Editing a nanobody against a Desulfovibrio DsrE family protein

The surface this nanobody covers on its target, a DsrE family protein from Desulfovibrio, is mostly helical. Nonpolar side chains lie among glutamates, with a basic helical segment and loop residues nearby. All structures and outcomes here are computational estimates that experiments would have to confirm.

Target sequence: MADALCLHIDANDPARLRLALKNARNYLTVVGEAPVTLLANGPAVNLFTAPNPELEAMAAELTGKGVRIELCQFALNEHKITPEQLWSCCTVVPAGMGALVEMQRKGYAYVKP

Starting nanobody: QVQLVESGGGLVQAGGSLRLSCAASGFTYSPSYMAWYRQAPGKEREWVAAIVTVSGYIRYADSVKGRFTISRDNAKNTVYLQMNSLKPEDTAVYYCNVVVLDGGGDPSNYWGQGTQVTVSA

Predicted structure:
Amino acid sequence: MADALCLHIDANDPARLRLALKNARNYLTVVGEAPVTLLANGPAVNLFTAPNPELEAMAAELTGKGVRIELCQFALNEHKITPEQLWSCCTVVPAGMGALVEMQRKGYAYVKP
Amino acid sequence: QVQLVESGGGLVQAGGSLRLSCAASGFTYSPSYMAWYRQAPGKEREWVAAIVTVSGYIRYADSVKGRFTISRDNAKNTVYLQMNSLKPEDTAVYYCNVVVLDGGGDPSNYWGQGTQVTVSA
């Protein structure tokens, strides 16, 4: 199994999410199978509540291939987002920075698109 | 070339029902996301319902939940919207929306021309 990859976004910018999703897909295309997580904190969590057909379709394809999309609970609280508002492909972690530290300790390569 | 054709719109009294259809053809890749949007006069287009085809996950706008049902016929490449308990505020042009991902994961986003739904009091 290829090296694990962490993609980290924090801006409420659809172009950053699109790039992160393409990075994940391209990596898996080259390596076949690897643990891949996209972690969103800060304002980026807002991206996962809005109707955006292209981005939701891309995210759903990748999570169907085993990519994890993790959102920071502190960021969700700050932006007043409830779990019912999120795309189904998303999961929530207690603290985004904690998840990032843990992934790096587990040997994930860290990339911020 | 990709074509989306909506049908089933019309005039109906409040409390009535309509079933919208969107026939999709010309795709090289299977649709990944299929949805209905609507636009009332003087308002912005709003999302109504969607189905994420790979997972079968279905979502509805709060304003239609419990009254509208989205469904799909894979054999005919058609998506439906069953609209029950219609209200005058449901009056709008209804648009079919389809997203297809190519082999590189790049999305192409397609829209139909729309079908008018008018709900009289």
């Amino acid at each position: 199994m290829a090296d694990a990859l962490c993609l980290h976004i924090d801006a409420n910018d659809p172009a950053r999410l699109r790039l992160a999703l393409k990075n994940a897909r391209n990596y898996l295309t080259v390596v076949g199978e690897a643990p891949v997580t996209l972690l969103a904190n800060g304002p980026a969590v807002n991206l996962f509540t809005a109707p955006n057909p292209e981005l939701e379709a891309m995210a759903a394809e990748l999570t169907g291939k085993g990519v994890r999309i993790e959102l920071c609970q502190f960021a969700l609280n700050e932006h007043k987002i409830t779990p019912e508002q999120l795309w189904s492909c998303c999961t929530v972690v207690p603290a985004g920075m904690g998840a990032l530290v843990e992934m790096q300790r587990k040997g994930y390569a860290y990339v911020k698109p | 070339q990709v074509q989306l054709v909506e049908s089933g719109g019309g005039l109906v009294q409040a409390g009535g029902s309509l079933r919208l259809s969107c026939a999709a053809s010309g795709f090289t890749y299977s649709p990944s996301y299929m949805a209905w949007y609507r636009q009332a006069p003087g308002k912005e287009r709003e999302w109504v319902a969607a189905i994420v085809t790979v997972s079968g996950y279905i979502r509805y706008a709060d304003s239609v939940k419990g009254r509208f049902t989205i469904s799909r016929d894979n054999a005919k490449n058609t998506v439906y919207l069953q609209m029950n308990s219609l209200k005058p505020e449901d009056t709008a042009v209804y648009y079919c929306n389809v997203v297809v991902l190519d082999g590189g994961g790049d999305p192409s986003n397609y829209w139909g021309q729309g079908t008018q739904v008018t709900v009289s009091a």

Numbering runs sequentially along each chain rather than following an antibody scheme. Initially, the nanobody's third binding loop, CDR3, covers the target helix from Pro53 to Glu61 and reaches target Lys22 and Arg25. CDR1 and CDR2 both meet target Glu56, while framework Trp47 rests on target Pro51. Every edit is in the binder, and each mutant is built from and compared with the baseline, the best design so far.

1. Gly104Asn is computed to be favorable. This CDR3 position keeps its backbone hydrogen bond to target Arg25 and adds one to target Lys22, while binder Tyr37 comes against target Pro53. Since the new bond involves backbone, asparagine may act by restricting a loop that glycine leaves flexible. The mutant becomes the baseline.

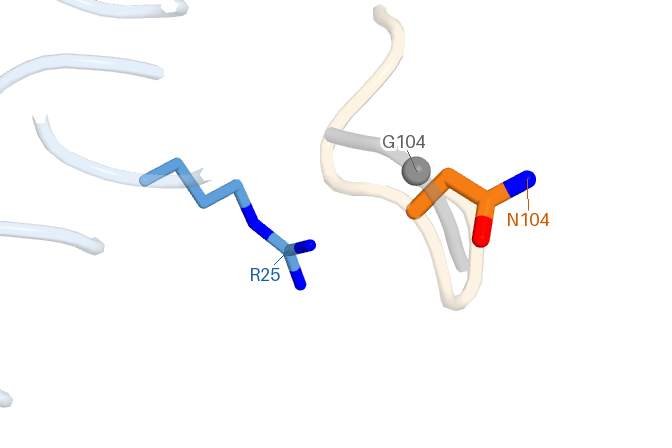
Gly104Asn beside target Arg25, with the old side chain gray, the new one orange and target residues blue, as in all close-ups. Here and below, any dashes link polar atoms that lie close in one sampled model; the text counts only contacts that most of the models share.

2. Leu101Asn is computed to be strongly unfavorable. In CDR3, the leucine lies against target Ala57, Met58 and Glu61, whereas the mutant cannot be placed reliably on the target. Asparagine is shorter and polar, probably a poor cover for this largely nonpolar patch. Leucine stays.

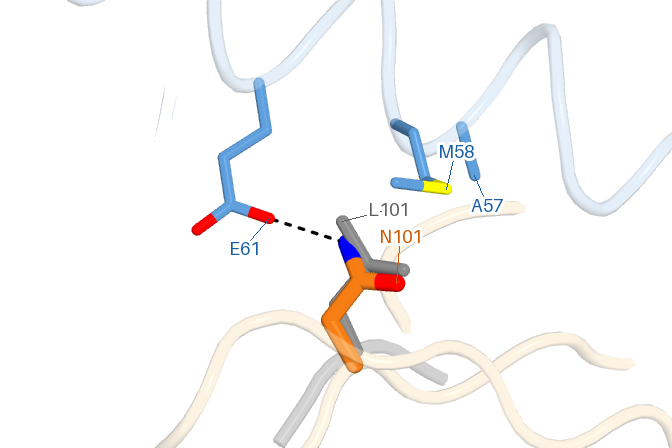
Leu101Asn with target Ala57, Met58 and Glu61.

3. Val52Ile/Asp106Glu comes out neutral in the calculation. CDR2 position 52 still touches target Glu56, and CDR3 position 106 keeps its salt bridge to target Lys22, as suits edits that preserve chemistry. Binder Tyr37 leaves target Pro53, and binder Asn104 loses its bond to Lys22, at no evident net cost. Neither edit is kept.

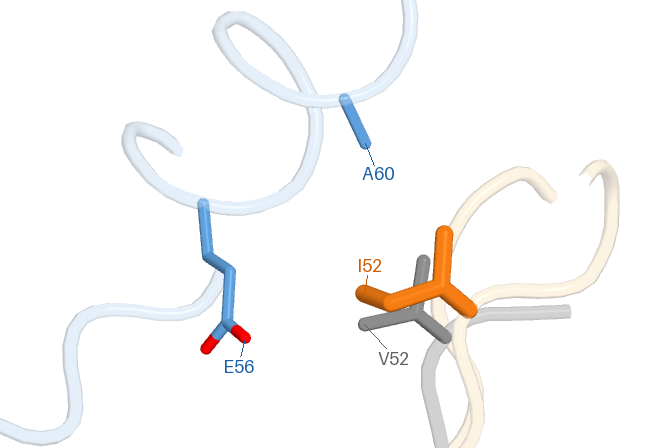
Val52Ile with target Glu56 and Ala60.

4. For Leu101Val/Pro107Arg, the computed effect is strongly unfavorable. In the baseline these CDR3 residues share target Met58, and the proline also touches target Glu54. The mutant yields no dependable complex. Valine shortens the reach of one, while arginine replaces the other's rigid ring with a long, charged chain. Either could be responsible, and both are dropped.

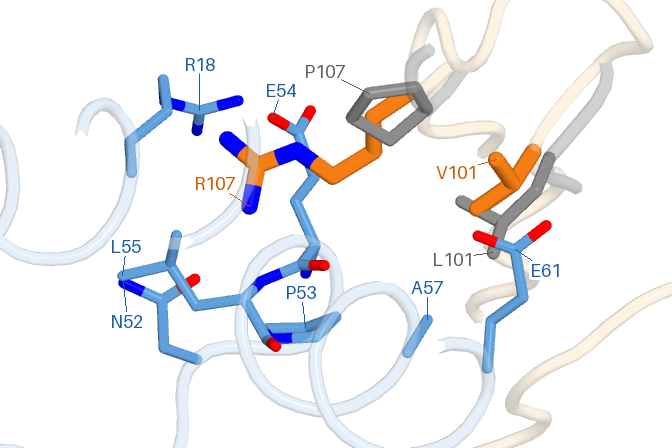
Leu101Val/Pro107Arg laid onto the baseline pose, near target Arg18, Glu54, Ala57 and Glu61.

5. Val99Ile/Asp102Ser is computed to be unfavorable. In CDR3, position 99 keeps target Pro53 but trades Ala57 for Glu54, and position 102 still only grazes target Arg25. Binder Asn109 gains a hydrogen bond to Glu54, but binder Tyr33, Tyr37 and Trp47 lose their packing against target Glu56, Pro53 and Pro51, respectively. The larger isoleucine may nudge the binder aside, although the serine cannot be excluded. The baseline stands.

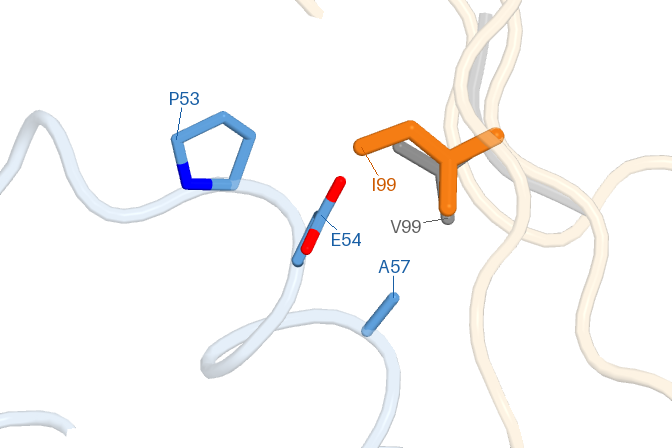
Val99Ile with target Pro53, Glu54 and Ala57.

6. Val52Ile alone is computed to be neutral. Either side chain rests against target Glu56, so this CDR2 site seems to have room for an extra carbon without profiting from it. Valine is retained.

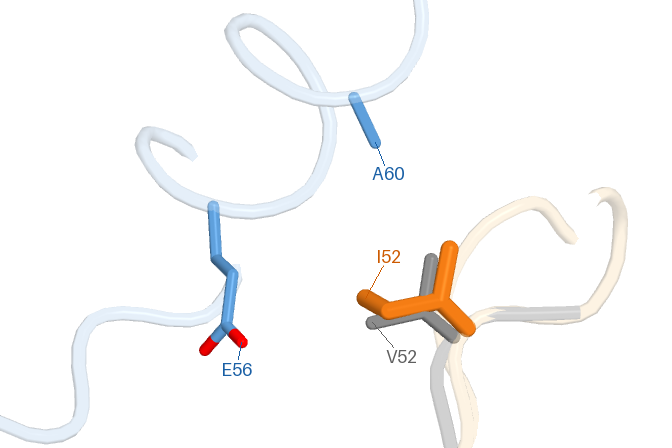
Val52Ile beside target Glu56 and Ala60.

7. Tyr57Gly/Asp106Glu gives a favorable computed result. Removing the CDR2 ring leaves little contact with target Ser88, but binder Arg59 now lies against target Trp87. Glu106 keeps the salt bridge to target Lys22, while binder Asn104 loses its bond to that lysine. Mutants 3 and 6 suggest that Asp106Glu matters little, which points to the glycine, perhaps because it lets CDR2 settle against the target loop. Both edits enter the baseline.

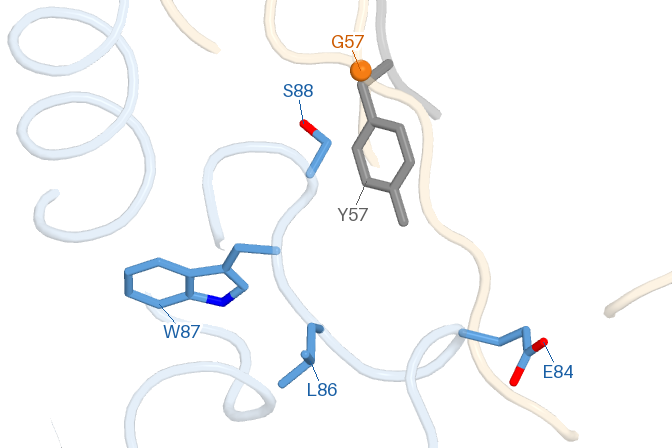
Tyr57Gly with target Glu84, Leu86, Trp87 and Ser88.

8. Ser32Val/Ile58Thr is computed to be favorable. In CDR1, serine only skims target Ala57, whereas valine packs against it. CDR2 position 58 has no lasting target contact in either form. Binder Val54 gains target Ala60, and binder Val52 leaves target Glu56. A small nonpolar group suits an alanine surface, but the threonine could also help indirectly, so the credit belongs to the pair. Both are carried forward.

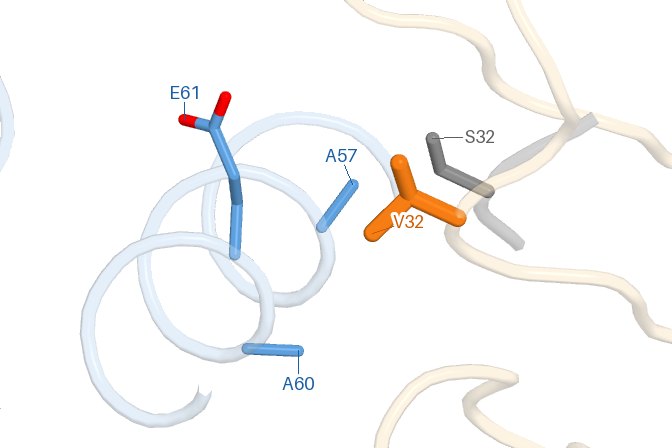
Ser32Val with target Ala57, Ala60 and Glu61.

9. With Arg59Val/Asn104Gln, the prediction is strongly unfavorable. The baseline's CDR2 arginine forms a salt bridge with target Glu56 and leans on Trp87, while binder Asn104 has a backbone hydrogen bond to target Arg25. No reliable arrangement emerges for the mutant. Losing arginine's charge and reach is a plausible cause, though the glutamine's share is unknown. Neither edit is adopted.

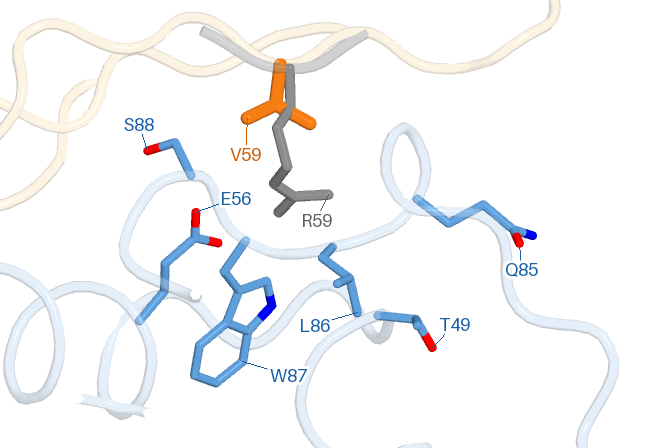
Arg59Val laid onto the baseline pose, near target Glu56, Trp87 and Ser88.

10. Gly105Ser/Pro107Ala is computed to be highly unfavorable. Beforehand, the CDR3 glycine brushes target Arg25 and Met58, and the proline sits against target Glu54 and Met58. Afterward, the binder's placement is uncertain. Glycine permits unusual backbone angles and proline restricts them, so even small replacements could reshape the loop. The baseline is unchanged.

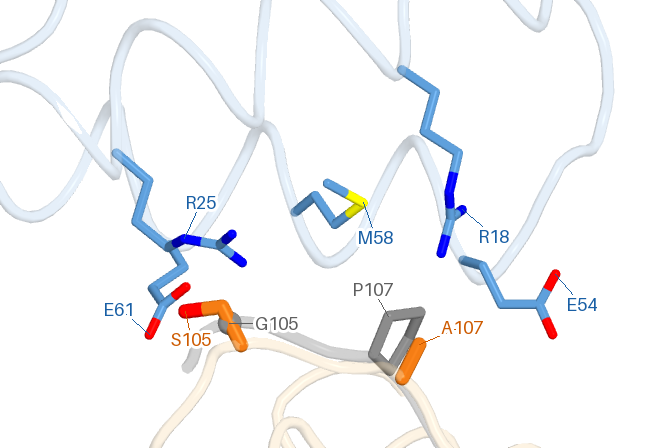
Gly105Ser/Pro107Ala with target Arg25, Glu54 and Met58.

11. The computed outcome of Gly57Tyr/Asp102Ser is strongly unfavorable. The restored tyrosine again meets target Ser88, but binder Val54 loses target Ala60, and position 102 remains marginal at target Arg25. This fits mutant 7 in suggesting that the ring hinders CDR2 despite making a contact of its own. However, Asp102Ser also appears in unfavorable mutant 5 and may contribute. Both edits are discarded.

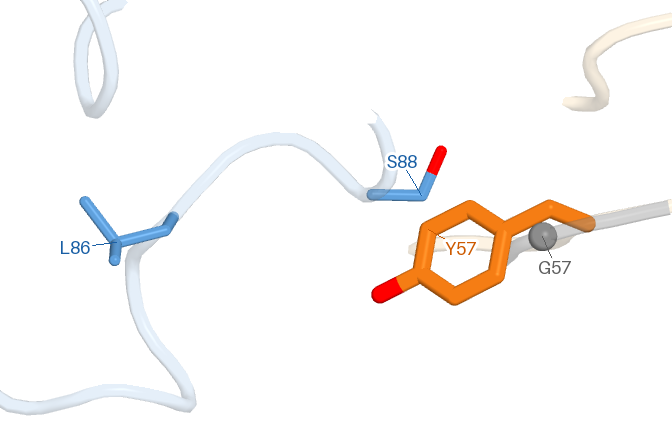
Gly57Tyr with target Leu86 and Ser88.

12. Tyr33Arg is computed to be strongly unfavorable. The CDR1 tyrosine spans target Pro53, Glu56 and Ala57, and with arginine the complex cannot be modelled with confidence. A positive charge might look attractive beside a glutamate, but it probably cannot replace the broad packing face of a ring. Tyrosine stays.

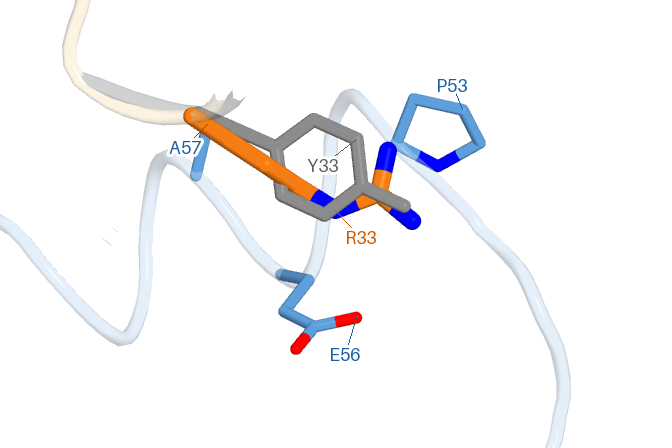
Tyr33Arg laid onto the baseline pose, with target Pro53, Glu56 and Ala57.

13. Glu106Asp leaves the prediction essentially unchanged. The shorter acid still pairs with target Lys22, and binder Asn104 recovers its backbone hydrogen bond to that lysine. Either acid appears adequate, which supports glycine as the useful edit in mutant 7. The recovered bond brings no clear gain, so it may not explain mutant 1 by itself. The baseline keeps Glu106.

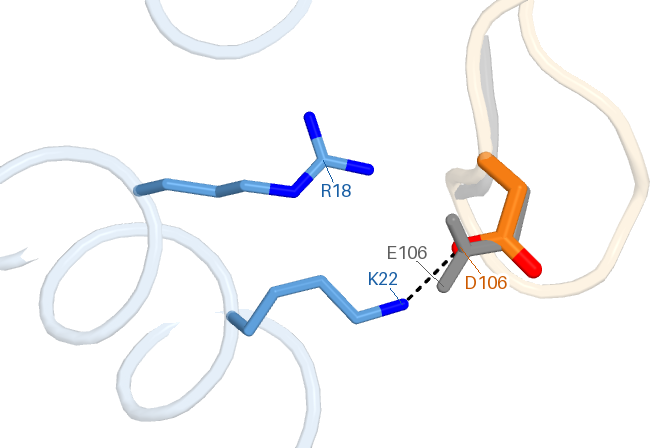
Glu106Asp with target Arg18 and Lys22.

14. Leu101Gln is computed to be unfavorable by a wide margin. Leucine's packing against target Ala57, Met58 and Glu61 gives way to a model with no trustworthy binding geometry. Glutamine is longer than the asparagine of mutant 2 yet also fares badly, suggesting that reach cannot substitute for leucine's nonpolar, branched tip. The edit is dropped.

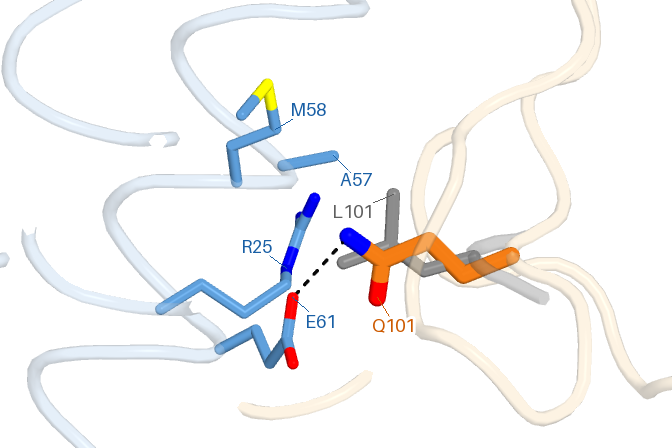
Leu101Gln with target Arg25, Ala57, Met58 and Glu61.

15. Asp102Asn has a neutral computed effect. Acid and amide alike make only glancing contact with target Arg25, so the negative charge appears dispensable despite the nearby arginine. This does not establish that serine is equally harmless. Aspartate remains.

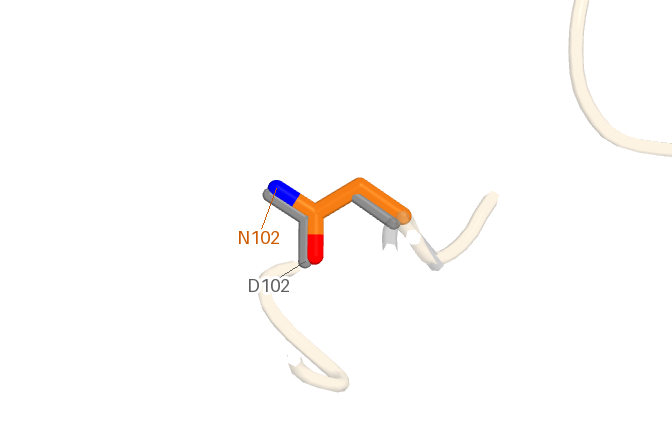
Asp102Asn, with no target residue close enough to be drawn.

16. Tyr33Ile is computed to be unfavorable. Isoleucine holds on to target Glu56 and Ala57 but misses Pro53. Binder Val54 also loses target Ala60, while binder Asn109 gains a hydrogen bond to target Glu54. A branched nonpolar chain seems to do part of the ring's job, faring better than arginine but covering less of the helix than tyrosine. The baseline holds.

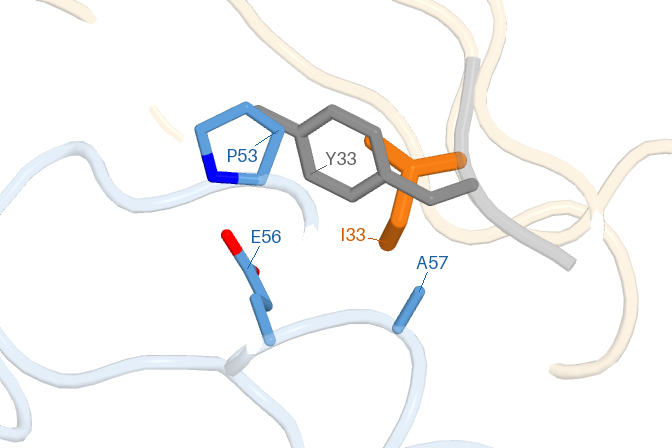
Tyr33Ile with target Pro53, Glu56 and Ala57.

17. For Gly105Ala/Pro107Leu, the calculation is strongly unfavorable. The original residues meet target Arg25, Glu54 and Met58 between them, but the mutant has no convincing fit from which to read contacts. As in mutant 10, a disturbed CDR3 shape is plausible, even with nonpolar replacements. Neither mutant separates the glycine's role from the proline's, and both residues stay.

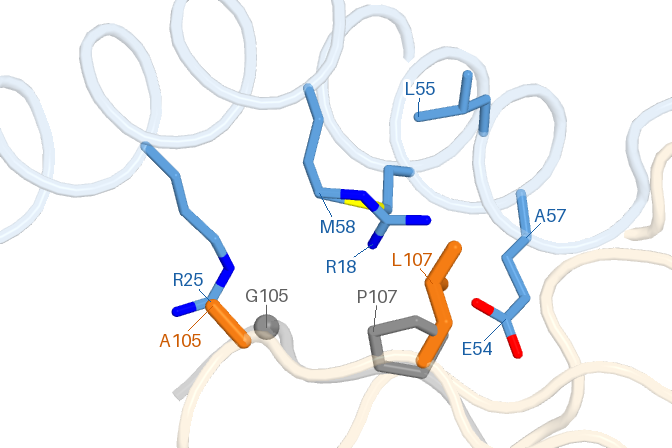
Gly105Ala/Pro107Leu laid onto the baseline pose, near target Arg25, Glu54 and Met58.

18. Tyr33His/Gly105Asp is computed to be unfavorable. Histidine preserves packing with target Pro53, Glu56 and Ala57 and adds a hydrogen bond to Glu56. The aspartate lies against target Arg25 and forms salt bridges with it and target Lys65, but it also approaches the negative target Glu61. Binder Asn104 loses its backbone bond to Arg25. Repulsion, that lost bond or the smaller ring may outweigh the additions, and neither edit is kept.

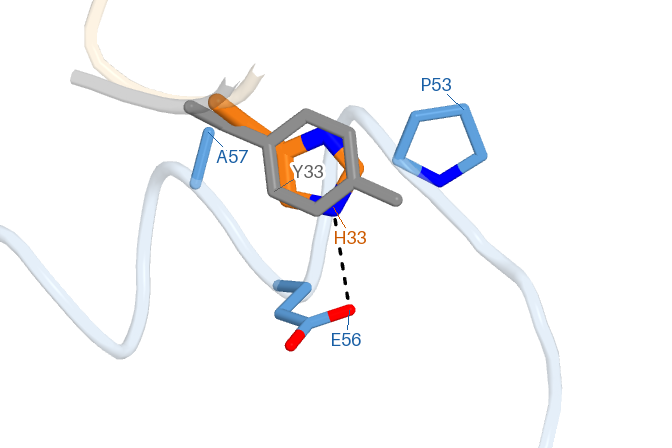
Tyr33His with target Pro53, Glu56 and Ala57.

19. Asn104Thr/Asn109Asp comes out strongly unfavorable in the prediction. Threonine maintains the backbone hydrogen bond to target Arg25. Farther along CDR3, a neutral amide resting on target Glu54 becomes an acid beside an acid. Repulsion is the likeliest reading, although threonine could also strain the loop. The baseline is retained.

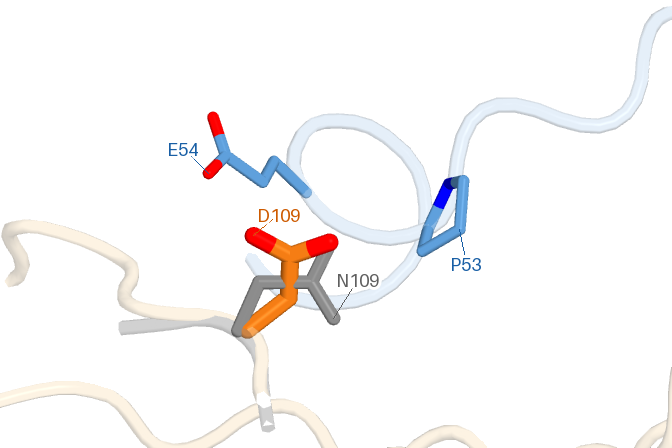
Asn109Asp with target Pro53 and Glu54.

The best design overall is mutant 8, which carries Ser32Val/Tyr57Gly/Ile58Thr/Gly104Asn/Asp106Glu. It is computed to be far more favorable than the start, and its interface is modelled with confidence.

Final nanobody: QVQLVESGGGLVQAGGSLRLSCAASGFTYSPVYMAWYRQAPGKEREWVAAIVTVSGGTRYADSVKGRFTISRDNAKNTVYLQMNSLKPEDTAVYYCNVVVLDGNGEPSNYWGQGTQVTVSA

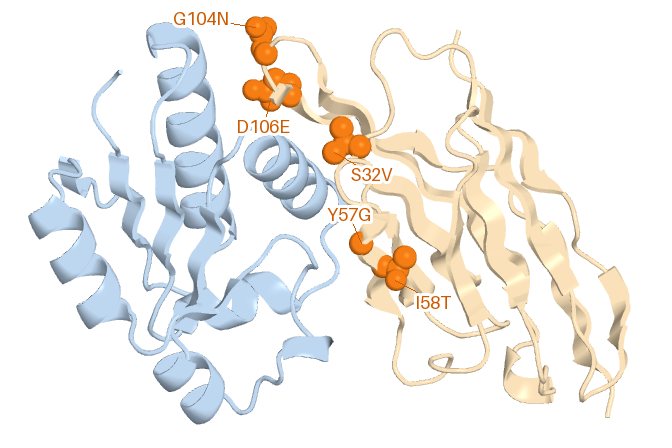
The whole final complex, with the target pale blue, the binder pale orange and side chains that differ from the start as orange spheres.

Against this target, the predictions favor close nonpolar packing along the helix from Pro53 to Glu61. The clearest preferences in the binder are leucine at 101, over target Ala57 and Met58, and a tyrosine ring at 33, across target Pro53, Glu56 and Ala57. Binder valines at 32, 52, 54 and 99 extend that cover, with framework Trp47 against target Pro51.

Around this core, the favored designs match charges: binder Arg59 pairs with target Glu56, and either acid at binder position 106 pairs with target Lys22. The predictions also prefer asparagine to glycine at binder 104, where the loop makes backbone hydrogen bonds to target Arg25, and apparently glycine to tyrosine at binder 57. They support keeping binder Arg59, Val99, Gly105, Pro107 and Asn109, though that evidence comes from paired edits.

In the binder, the predictions argue against polar amides at 101, arginine or isoleucine at 33, and probably acids placed beside target Glu54 or Glu61. They favor preserving the fit of the whole interface, since a new hydrogen bond or salt bridge can accompany a poorer design when existing contacts are lost.